The starting design was a 92-residue minibinder that lay against its target, a response regulator from Verrucomicrobiota (possibly a single domain of it), mainly through its own second and third helices.

Target sequence: MANLVIAEDAPHMLRLLEMTLRKKGHRWTSVRSGDAALAAIKKLKPDAAILDIMMPGMDGLAVLGELKKDPTTEQTPVIILTALGHSITQQQAISSGAAAFLTKPFSPISLLKIIDEIIPPSE

Starting design: ESYALELLLASDDDDEEARIIFAYRRLKSDFFSFLASFRSFKRDNKEEGDDLEEELEEVLRDAIKYAVEEFEIVIDVYLNGDVDDALRRRRR

Backbone model:
Amino acid sequence: MANLVIAEDAPHMLRLLEMTLRKKGHRWTSVRSGDAALAAIKKLKPDAAILDIMMPGMDGLAVLGELKKDPTTEQTPVIILTALGHSITQQQAISSGAAAFLTKPFSPISLLKIIDEIIPPSE
Amino acid sequence: ESYALELLLASDDDDEEARIIFAYRRLKSDFFSFLASFRSFKRDNKEEGDDLEEELEEVLRDAIKYAVEEFEIVIDVYLNGDVDDALRRRRR
């Protein structure tokens, strides 16, 4: 079980993400903007964050950059989620310090596998 | 406040037509991404039983209803030409 922050502004996509995480007993806090994501990650110090690049206001890559500048959040693994065909996605996300990158539409199995790989098993 | 209106207002483009196209493309992309992800979830969980099937049906119904409402907002702005006018009409 992991504690996550999810930043996704499309409500029905968010609900699918939540259903996916619930199957493995993960817990989460969801937000719908980049500014809210940054605040939530700083406050909650989750085991990982899932950030959609395309959000109103501060986009997910900008949030990632701010997290990596702050010593208290720089260790938080970030999974970047984006629409297929976004021109500056995988290379830029990894170069900015993302732990993983996933395109929409996403596979629930692939997302859960990435989370398992990023978050070490508890004893 | 609706997601479509947030998209129309979030664009930093001064061109009203560009803002409408941005919101339309985002709503379209979101819905198709949802459908593809939904199909993958359903396929991966087809052996889980009736409670999950009922929940998935509800999720799909809600997503379709939501998408129709949001597309109608964008269409209204396109036909009537002004985000501010659309906001005033919706707030009544």
């Amino acid at each position: 079980m992991a504690n996550l922050v999810i930043a996704e502004d499309a409500p029905h996509m968010l609900r699918l993400l939540e259903m996916t995480l619930r199957k493995k007993g993960h817990r989460w806090t969801s937000v719908r903007s980049g500014d809210a994501a940054l605040a939530a990650i700083k406050k909650l110090k989750p085991d990982a964050a899932i950030l959609d690049i395309m959000m109103p206001g501060m986009d997910g890559l900008a949030v990632l950059g701010e997290l990596k500048k702050d010593p208290t959040t720089e260790q938080t693994p970030v999974i970047i989620l984006t629409a297929l065909g976004h021109s500056i996605t995988q290379q830029q996300a990894i170069s900015s310090g993302a732990a993983a990158f996933l395109t929409k539409p996403f596979s629930p199995i692939s997302l859960l596998k990435i989370i398992d790989e990023i978050i070490p098993p508890s004893e | 406040e609706s997601y479509a209106l947030e998209l129309l207002l979030a664009s930093d483009d001064d061109d009203e037509e560009a803002r409408i196209i941005f919101a339309y493309r985002r709503l379209k992309s979101d819905f198709f991404s949802f459908l593809a992800s939904f199909r993958s979830f359903k396929r991966d969980n087809k052996e889980e039983g009736d409670d999950l099937e009922e929940e998935l049906e509800e999720v799909l119904r809600d997503a379709i209803k939501y998408a129709v409402e949001e597309f109608e907002i964008v269409i209204d702005v396109y036909l009537n030409g002004d985000v501010d006018d659309a906001l005033r009409r919706r707030r009544r």

All structures and changes in binding described here were predicted by computer, and none was measured experimentally.

On binder helix 2, F34 rested against target H12, M13 and L16, while F41 sat among target L16, M19, T20, K23 and P108. Between them, S37 hydrogen-bonded to the backbone of target F106. Helix 3 ran along the target helix bearing P11, H12, R15 and M19. Salt bridges joined binder R26, E48 and E55 to target D9, K23 and R22, respectively. Mutations always refer to the binder, and each variant was built on and compared with the best design so far, called the working design.

## Variant 1: R26→H + E58→R

R26 formed a salt bridge with target D9, and E58 grazed target R15. The pair was predicted to be tolerated, without gain, and was not kept. H26 lay against target M54, perhaps offsetting the lost bridge, while R58 brought a like charge near target R15.

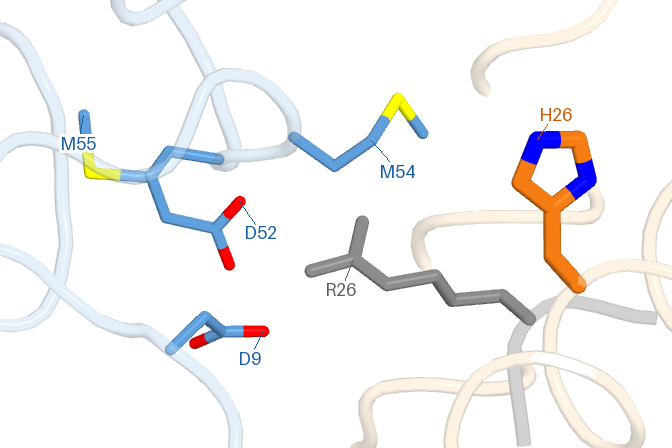
R26→H near target D9, M54 and M55, with the old side chain in gray, the new one in orange and target residues in blue. Dashes in these pictures mark polar contacts in a single prediction; the text goes by what most predictions agree on, which may be fewer bonds.

## Variant 2: E1→M + R26→V + S40→N

E1 had no stable partner, R26 paired with target D9, and S40 brushed target F106 and P108. This variant outperformed the starting design in silico and became the working design. N40 hydrogen-bonded to the backbone of target F106, plausibly because its amide reached farther than serine's hydroxyl. M1 grazed target P56, and V26 made no lasting contact. Binder Y3 gained a backbone hydrogen bond to target D9 and contact with M54, and binder E6 bonded to the backbone of target G57, so the gain may have had several sources.

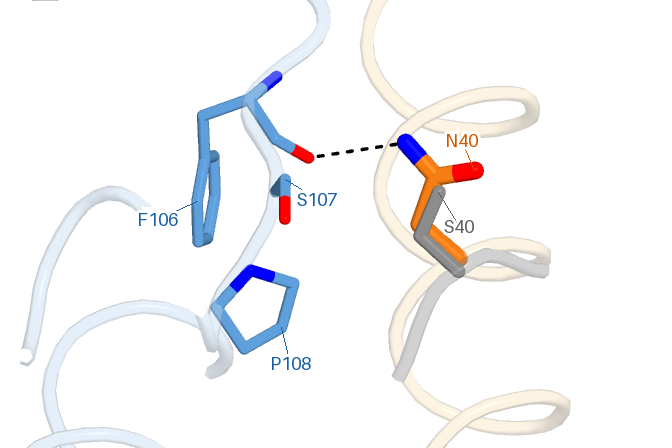
S40→N beside target F106, S107 and P108.

## Variant 3: F38→K + E55→D

F38 contacted target L16, while E55 lay against target M19 and paired with R22. The combination was predicted to be severely damaging, and the binder could not be placed reliably. Lysine may have put a charge against a hydrophobic surface, and the shorter aspartate may have fallen short of target R22.

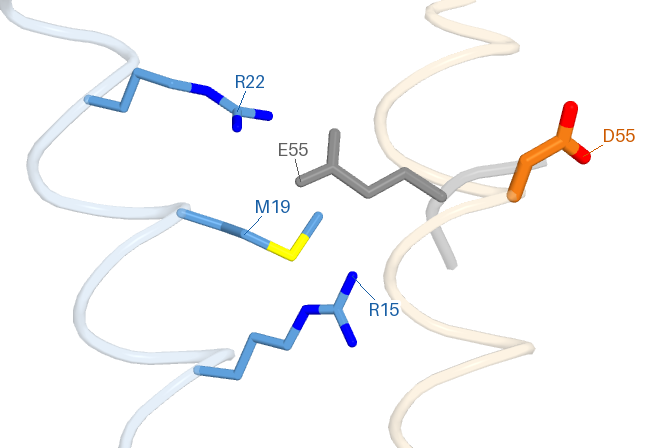
E55→D, laid onto the earlier design's pose, with target R15, M19 and R22.

## Variant 4: S2→H + F41→V + D44→S

S2 brushed target D9, F41 filled the patch around target L16, M19 and P108, and D44 touched target I109. The variant underperformed greatly in silico, with no dependable binding mode. Valine probably could not span the surface covered by the phenyl ring, although that mutation was not tested alone.

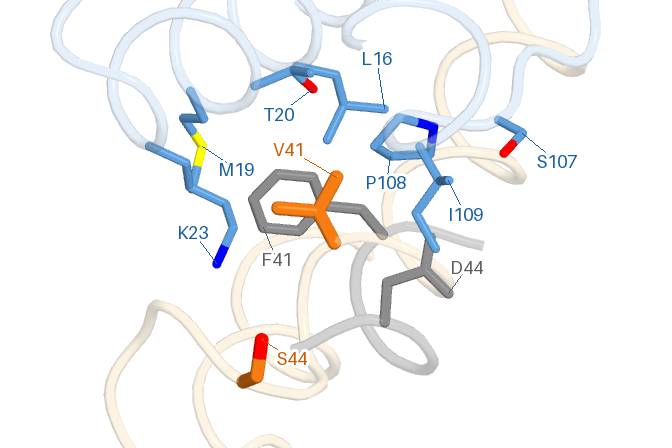
F41→V + D44→S, superposed on the earlier design's pose, with target L16, M19, K23, P108 and I109.

## Variant 5: E48→D + L52→F + E55→K

E48 and E55 formed salt bridges with target K23 and R22, and L52 lightly touched target M19 and R22. These mutations were predicted to be damaging. Neither D48 nor F52 held a contact, K55 only grazed target M19, and binder L56 lost its packing against that methionine. Removing acidic partners from a basic stretch of the target was a likely cause.

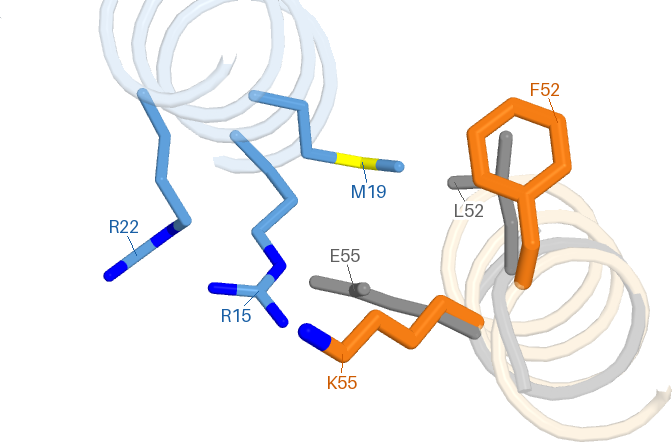
E55→K + L52→F facing target R15, M19 and R22.

## Variant 6: E6→A + E55→L + V59→A

E6 engaged target P56 and the G57 backbone, E55 met target M19 and R22, and V59 leaned on target R15. In silico, the variant underperformed by a wide margin, and its placement was uncertain. Leucine could not preserve the salt bridge, and the alanines probably gave up further contact.

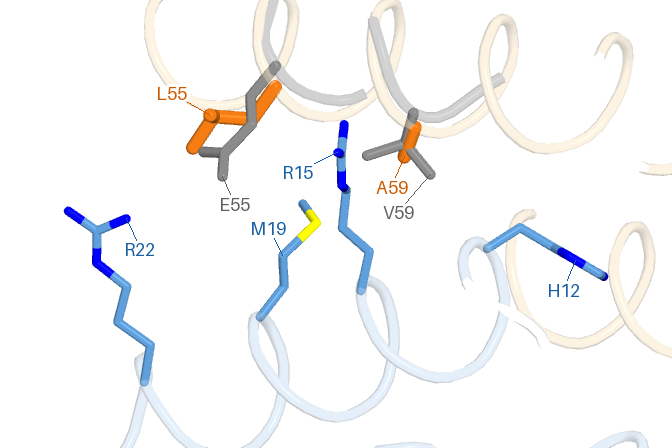
E55→L + V59→A with target H12, R15, M19 and R22.

## Variant 7: S33→I + F34→Q + S37→F

S33 skimmed target M13, K104 and P105, and F34 covered target H12, M13 and L16. S37 fitted against target M13, P105 and F106, bonding to the F106 backbone. The set was predicted to be highly damaging, and no credible complex emerged. F37 lacked the hydroxyl and may have been too bulky, while Q34 probably suited the largely nonpolar patch poorly.

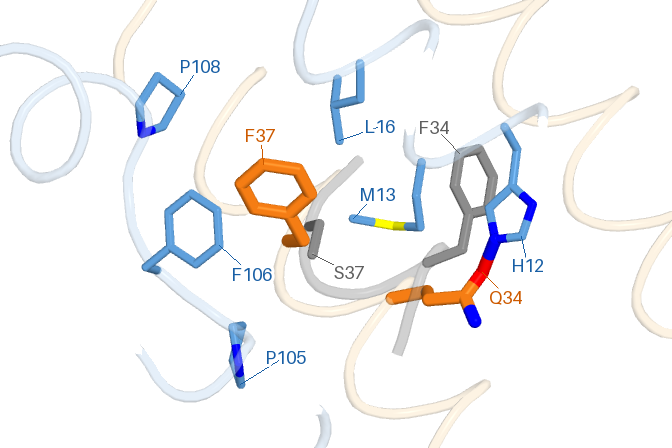
S37→F + F34→Q among target H12, M13, L16, P105 and F106.

## Variant 8: Y3→W + S33→D + F34→A

Y3 contacted target D9 and M54, S33 sat loosely by target M13, K104 and P105, and F34 rested on target H12, M13 and L16. This variant underperformed heavily in silico and had no well-defined position on the target. Loss of the F34 ring, shared with variant 7, was a plausible but unisolated cause.

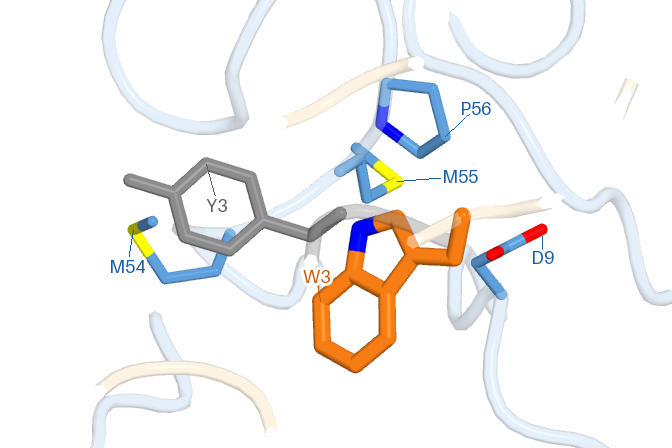
Y3→W near target D9, M54, M55 and P56.

## Variant 9: F41→Q + D44→Q

F41 reached from target L16 and M19 across to P108, and D44 lay against target I109. The glutamines were predicted to be strongly damaging, leaving the binding mode unresolved. Together with variant 4, this suggested that binder position 41 needed both bulk and hydrophobicity, though D44 changed both times.

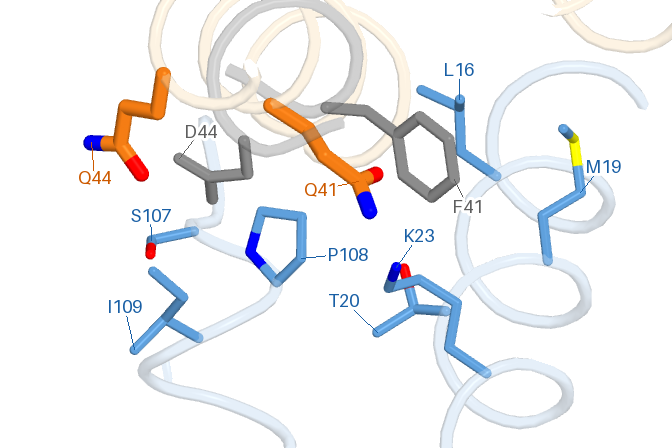
F41→Q + D44→Q, laid onto the earlier design's pose, with target L16, M19, P108 and I109.

## Variant 10: Y3→L + S33→E + E58→I

Y3 made a backbone hydrogen bond to target D9 and touched M54, S33 grazed the area around target K104, and E58 had no regular partner. The changes were predicted to be tolerated but about neutral, and were not carried forward. L3 kept the tyrosine's contacts, suggesting that the ring was dispensable. E33 reached target A83 and formed a salt bridge with K104 without net benefit to the variant, and I58 stayed unengaged.

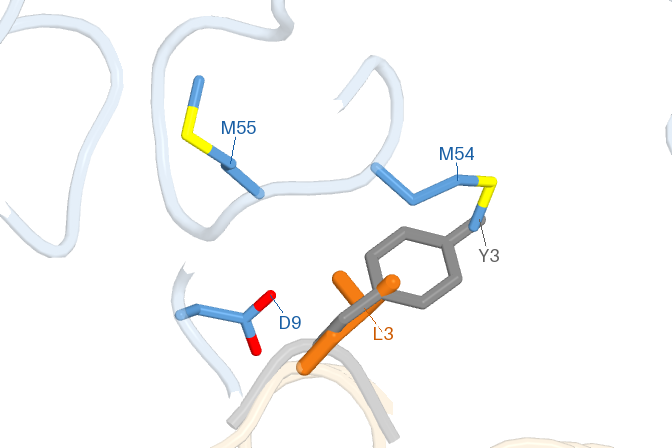
Y3→L beside target D9, M54 and M55.

## Variant 11: E6→S + D44→E

E6 touched target P56 and bonded to the G57 backbone, while D44 contacted target I109. The pair was predicted to be advantageous and entered the working design. E44 lay against target P108 and I109 and hydrogen-bonded to S107 and the I109 backbone. Its extra methylene probably brought the carboxylate within reach of the start of a target helix, where exposed amides favor acidic partners. This apparently outweighed the lost bond at binder position 6, where serine only brushed target P56.

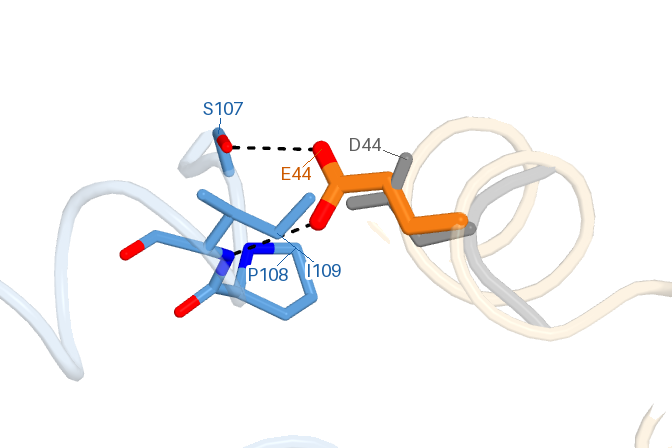
D44→E with target S107, P108 and I109.

## Variant 12: A36→P + E44→M + V59→F

A36 touched target P105, E44 bonded to target S107 and I109, and V59 met target R15. The variant greatly underperformed the working design in silico. P36 still touched target P105, M44 contacted target K23, P108 and I109, and F59 spread over target H12, R15, L16 and M19. However, the E44 hydrogen bonds vanished, and binder Y3 lost its bond to target D9 and its hold on M54 and M55. Added nonpolar contact apparently did not compensate, and proline may have strained helix 2.

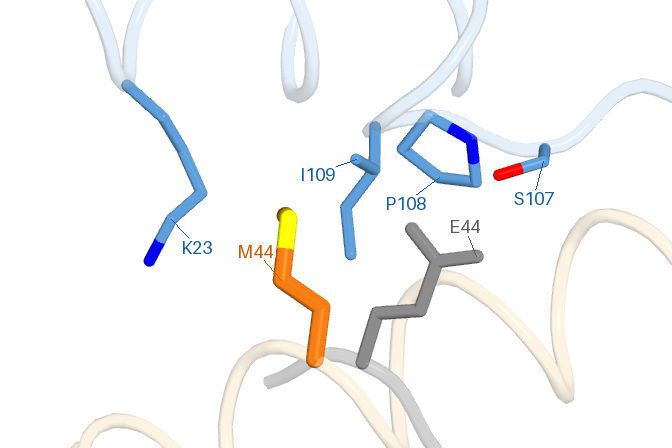
E44→M with target K23, S107, P108 and I109.

## Variant 13: S2→P + V59→T + A63→G

S2 skimmed target D9 and P56, V59 leaned on target R15, and A63 on target H12. Together, the mutations were predicted to be very damaging. T59 retained its contact, but G63 scarcely reached target H12, P2 was disengaged, and binder Y3 lost its interactions with target D9, M54 and M55. Proline may have redirected the N-terminus, and glycine may have loosened helix 3.

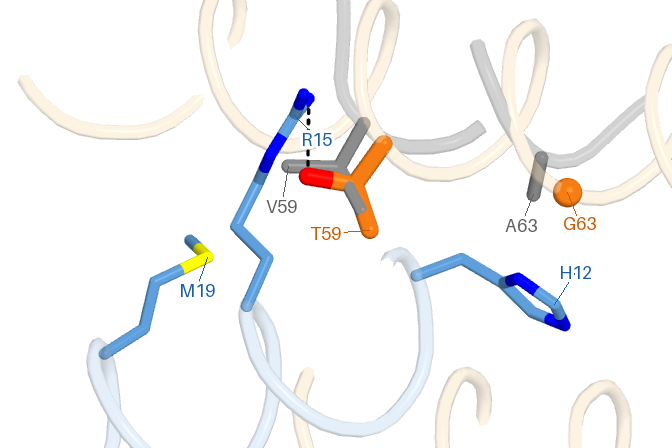
V59→T + A63→G opposite target H12, R15 and M19.

## Variant 14: M1→I + S2→L + S33→L

The original residues made only glancing contacts: M1 with target P56, S2 with target D9 and P56, and S33 around target K104. The variant underperformed in silico. L33 settled against target A83, K104 and P105, I1 grazed target D9, and L2 had no stable partner. These contacts did not explain the decline.

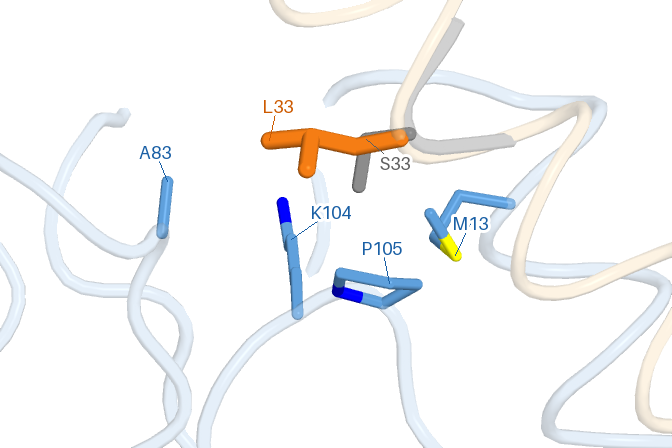
S33→L near target M13, A83, K104 and P105.

## Variant 15: N40→R + K46→P

N40 bonded to the backbone of target F106, whereas K46, in a loop, made no consistent contact. The pair was predicted to be severely damaging, with no reliable arrangement of the complex. Arginine may have been too long to preserve the bond, or proline may have distorted the loop after helix 2.

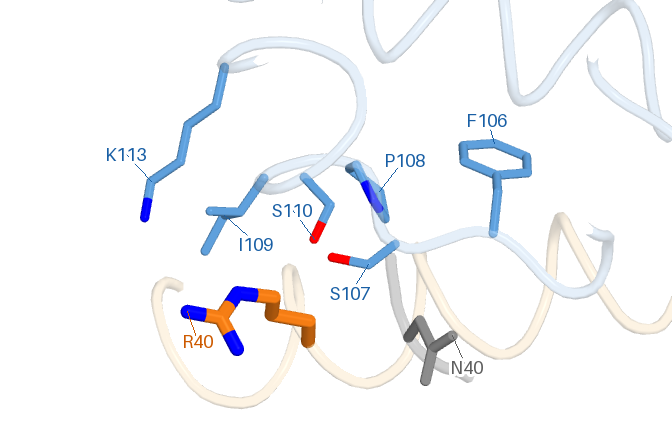
N40→R, superposed on the earlier design's pose, with target F106, S107, P108 and K113.

## Variant 16: V26→H + F38→A + A67→T

F38 rested on target L16, while V26 and A67 lacked steady partners. Predicted to be advantageous, this variant became the working design. H26 lay against target M54, T67 brushed target H12, and A38 kept only a light touch on target L16. Elsewhere, binder S6 gained contact with target P56 and binder V59 with target H12, although some packing against target M13, M19 and T20 was lost and binder D30 approached the like-charged target E8. The new contacts may have contributed jointly, since H26 had brought no net gain in variant 1.

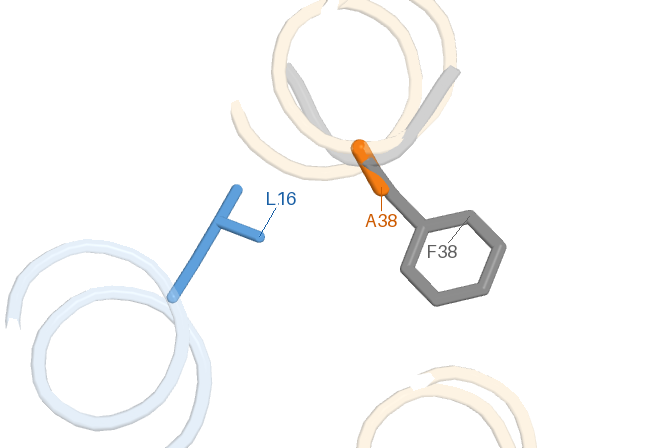
F38→A beside target L16.

## Variant 17: Y3→F + V59→E

Y3 engaged target D9, M54 and M55, and V59 touched target H12 and R15. In silico, the variant underperformed the working design. F3 preserved the tyrosine's contacts, while E59 formed a salt bridge with target R15 but left H12. An exposed ion pair may have been worth less than the valine's nonpolar fit.

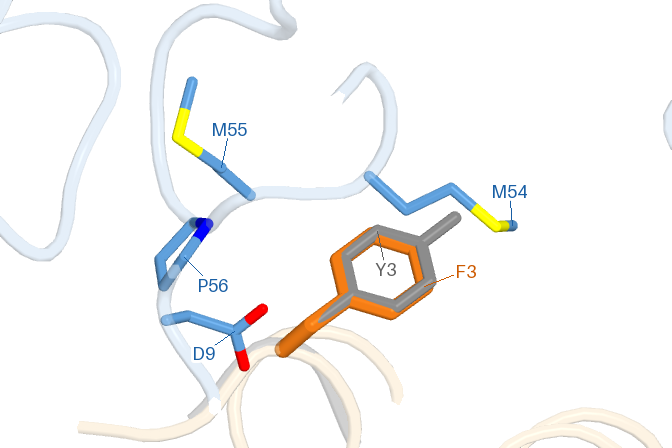
Y3→F with target D9, M54, M55 and P56.

## Variant 18: E44→L + Y66→R

E44 hydrogen-bonded to target S107 and I109, and Y66 covered target P11 and H12. The mutations were predicted to be highly damaging. L44 touched target K23, P108 and I109 without those bonds, and R66 found no lasting partner. Target R15 exchanged binder E55 for E58, and binder D50 paired with target K23. The lost hydrogen bonds and aromatic contact probably outweighed any benefit from this rearrangement.

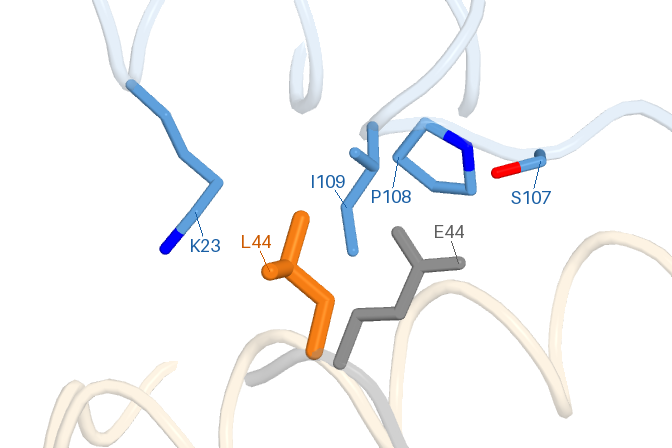
E44→L with target K23, S107, P108 and I109.

## The final design and what the target favors

Variant 16 was the best overall and far outperformed the starting design in silico. It carried E1→M + E6→S + R26→H + F38→A + S40→N + D44→E + A67→T, accumulated through variants 2, 11 and 16.

Final design: MSYALSLLLASDDDDEEARIIFAYRHLKSDFFSFLASARNFKRENKEEGDDLEEELEEVLRDAIKYTVEEFEIVIDVYLNGDVDDALRRRRR

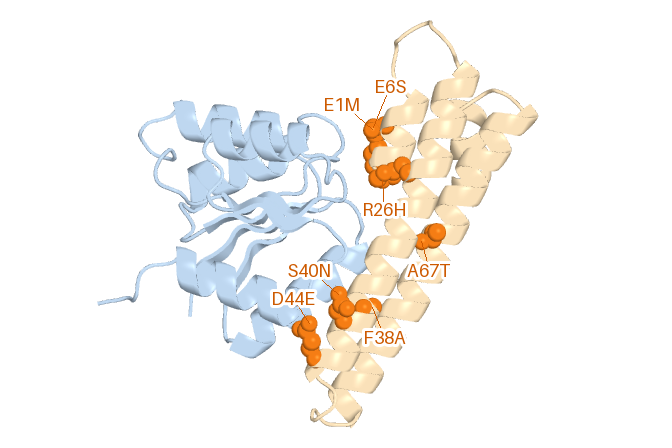
The final complex, with the target in pale blue, the binder in pale orange and side chains that differ from the start as orange spheres.

Because every variant combined mutations, preferences at single positions remain inferences. The predictions favor large hydrophobic side chains at binder F34 and F41, covering target M13, L16, M19 and P108. Beside these, they favor polar groups of suitable length: a small S37 and an N40 amide for the target F106 backbone, and an E44 carboxylate for target S107 and the I109 backbone. Acidic binder E48 and E55 complement target K23, R22 and R15, while compact V59 and A63 and aromatic Y66 line the surface around target H12.

The predictions allow more freedom elsewhere. Binder position 3 accepts tyrosine or leucine with its backbone bond to target D9 intact, position 26 needs no salt bridge, and position 38 can be as small as alanine. They disfavor small or polar replacements for F34 and F41, nonpolar residues at 44, and loss of the glutamate at 55. They also argue against introducing proline or glycine in or near the contacting helices, and against adding contacts at the expense of existing hydrogen bonds.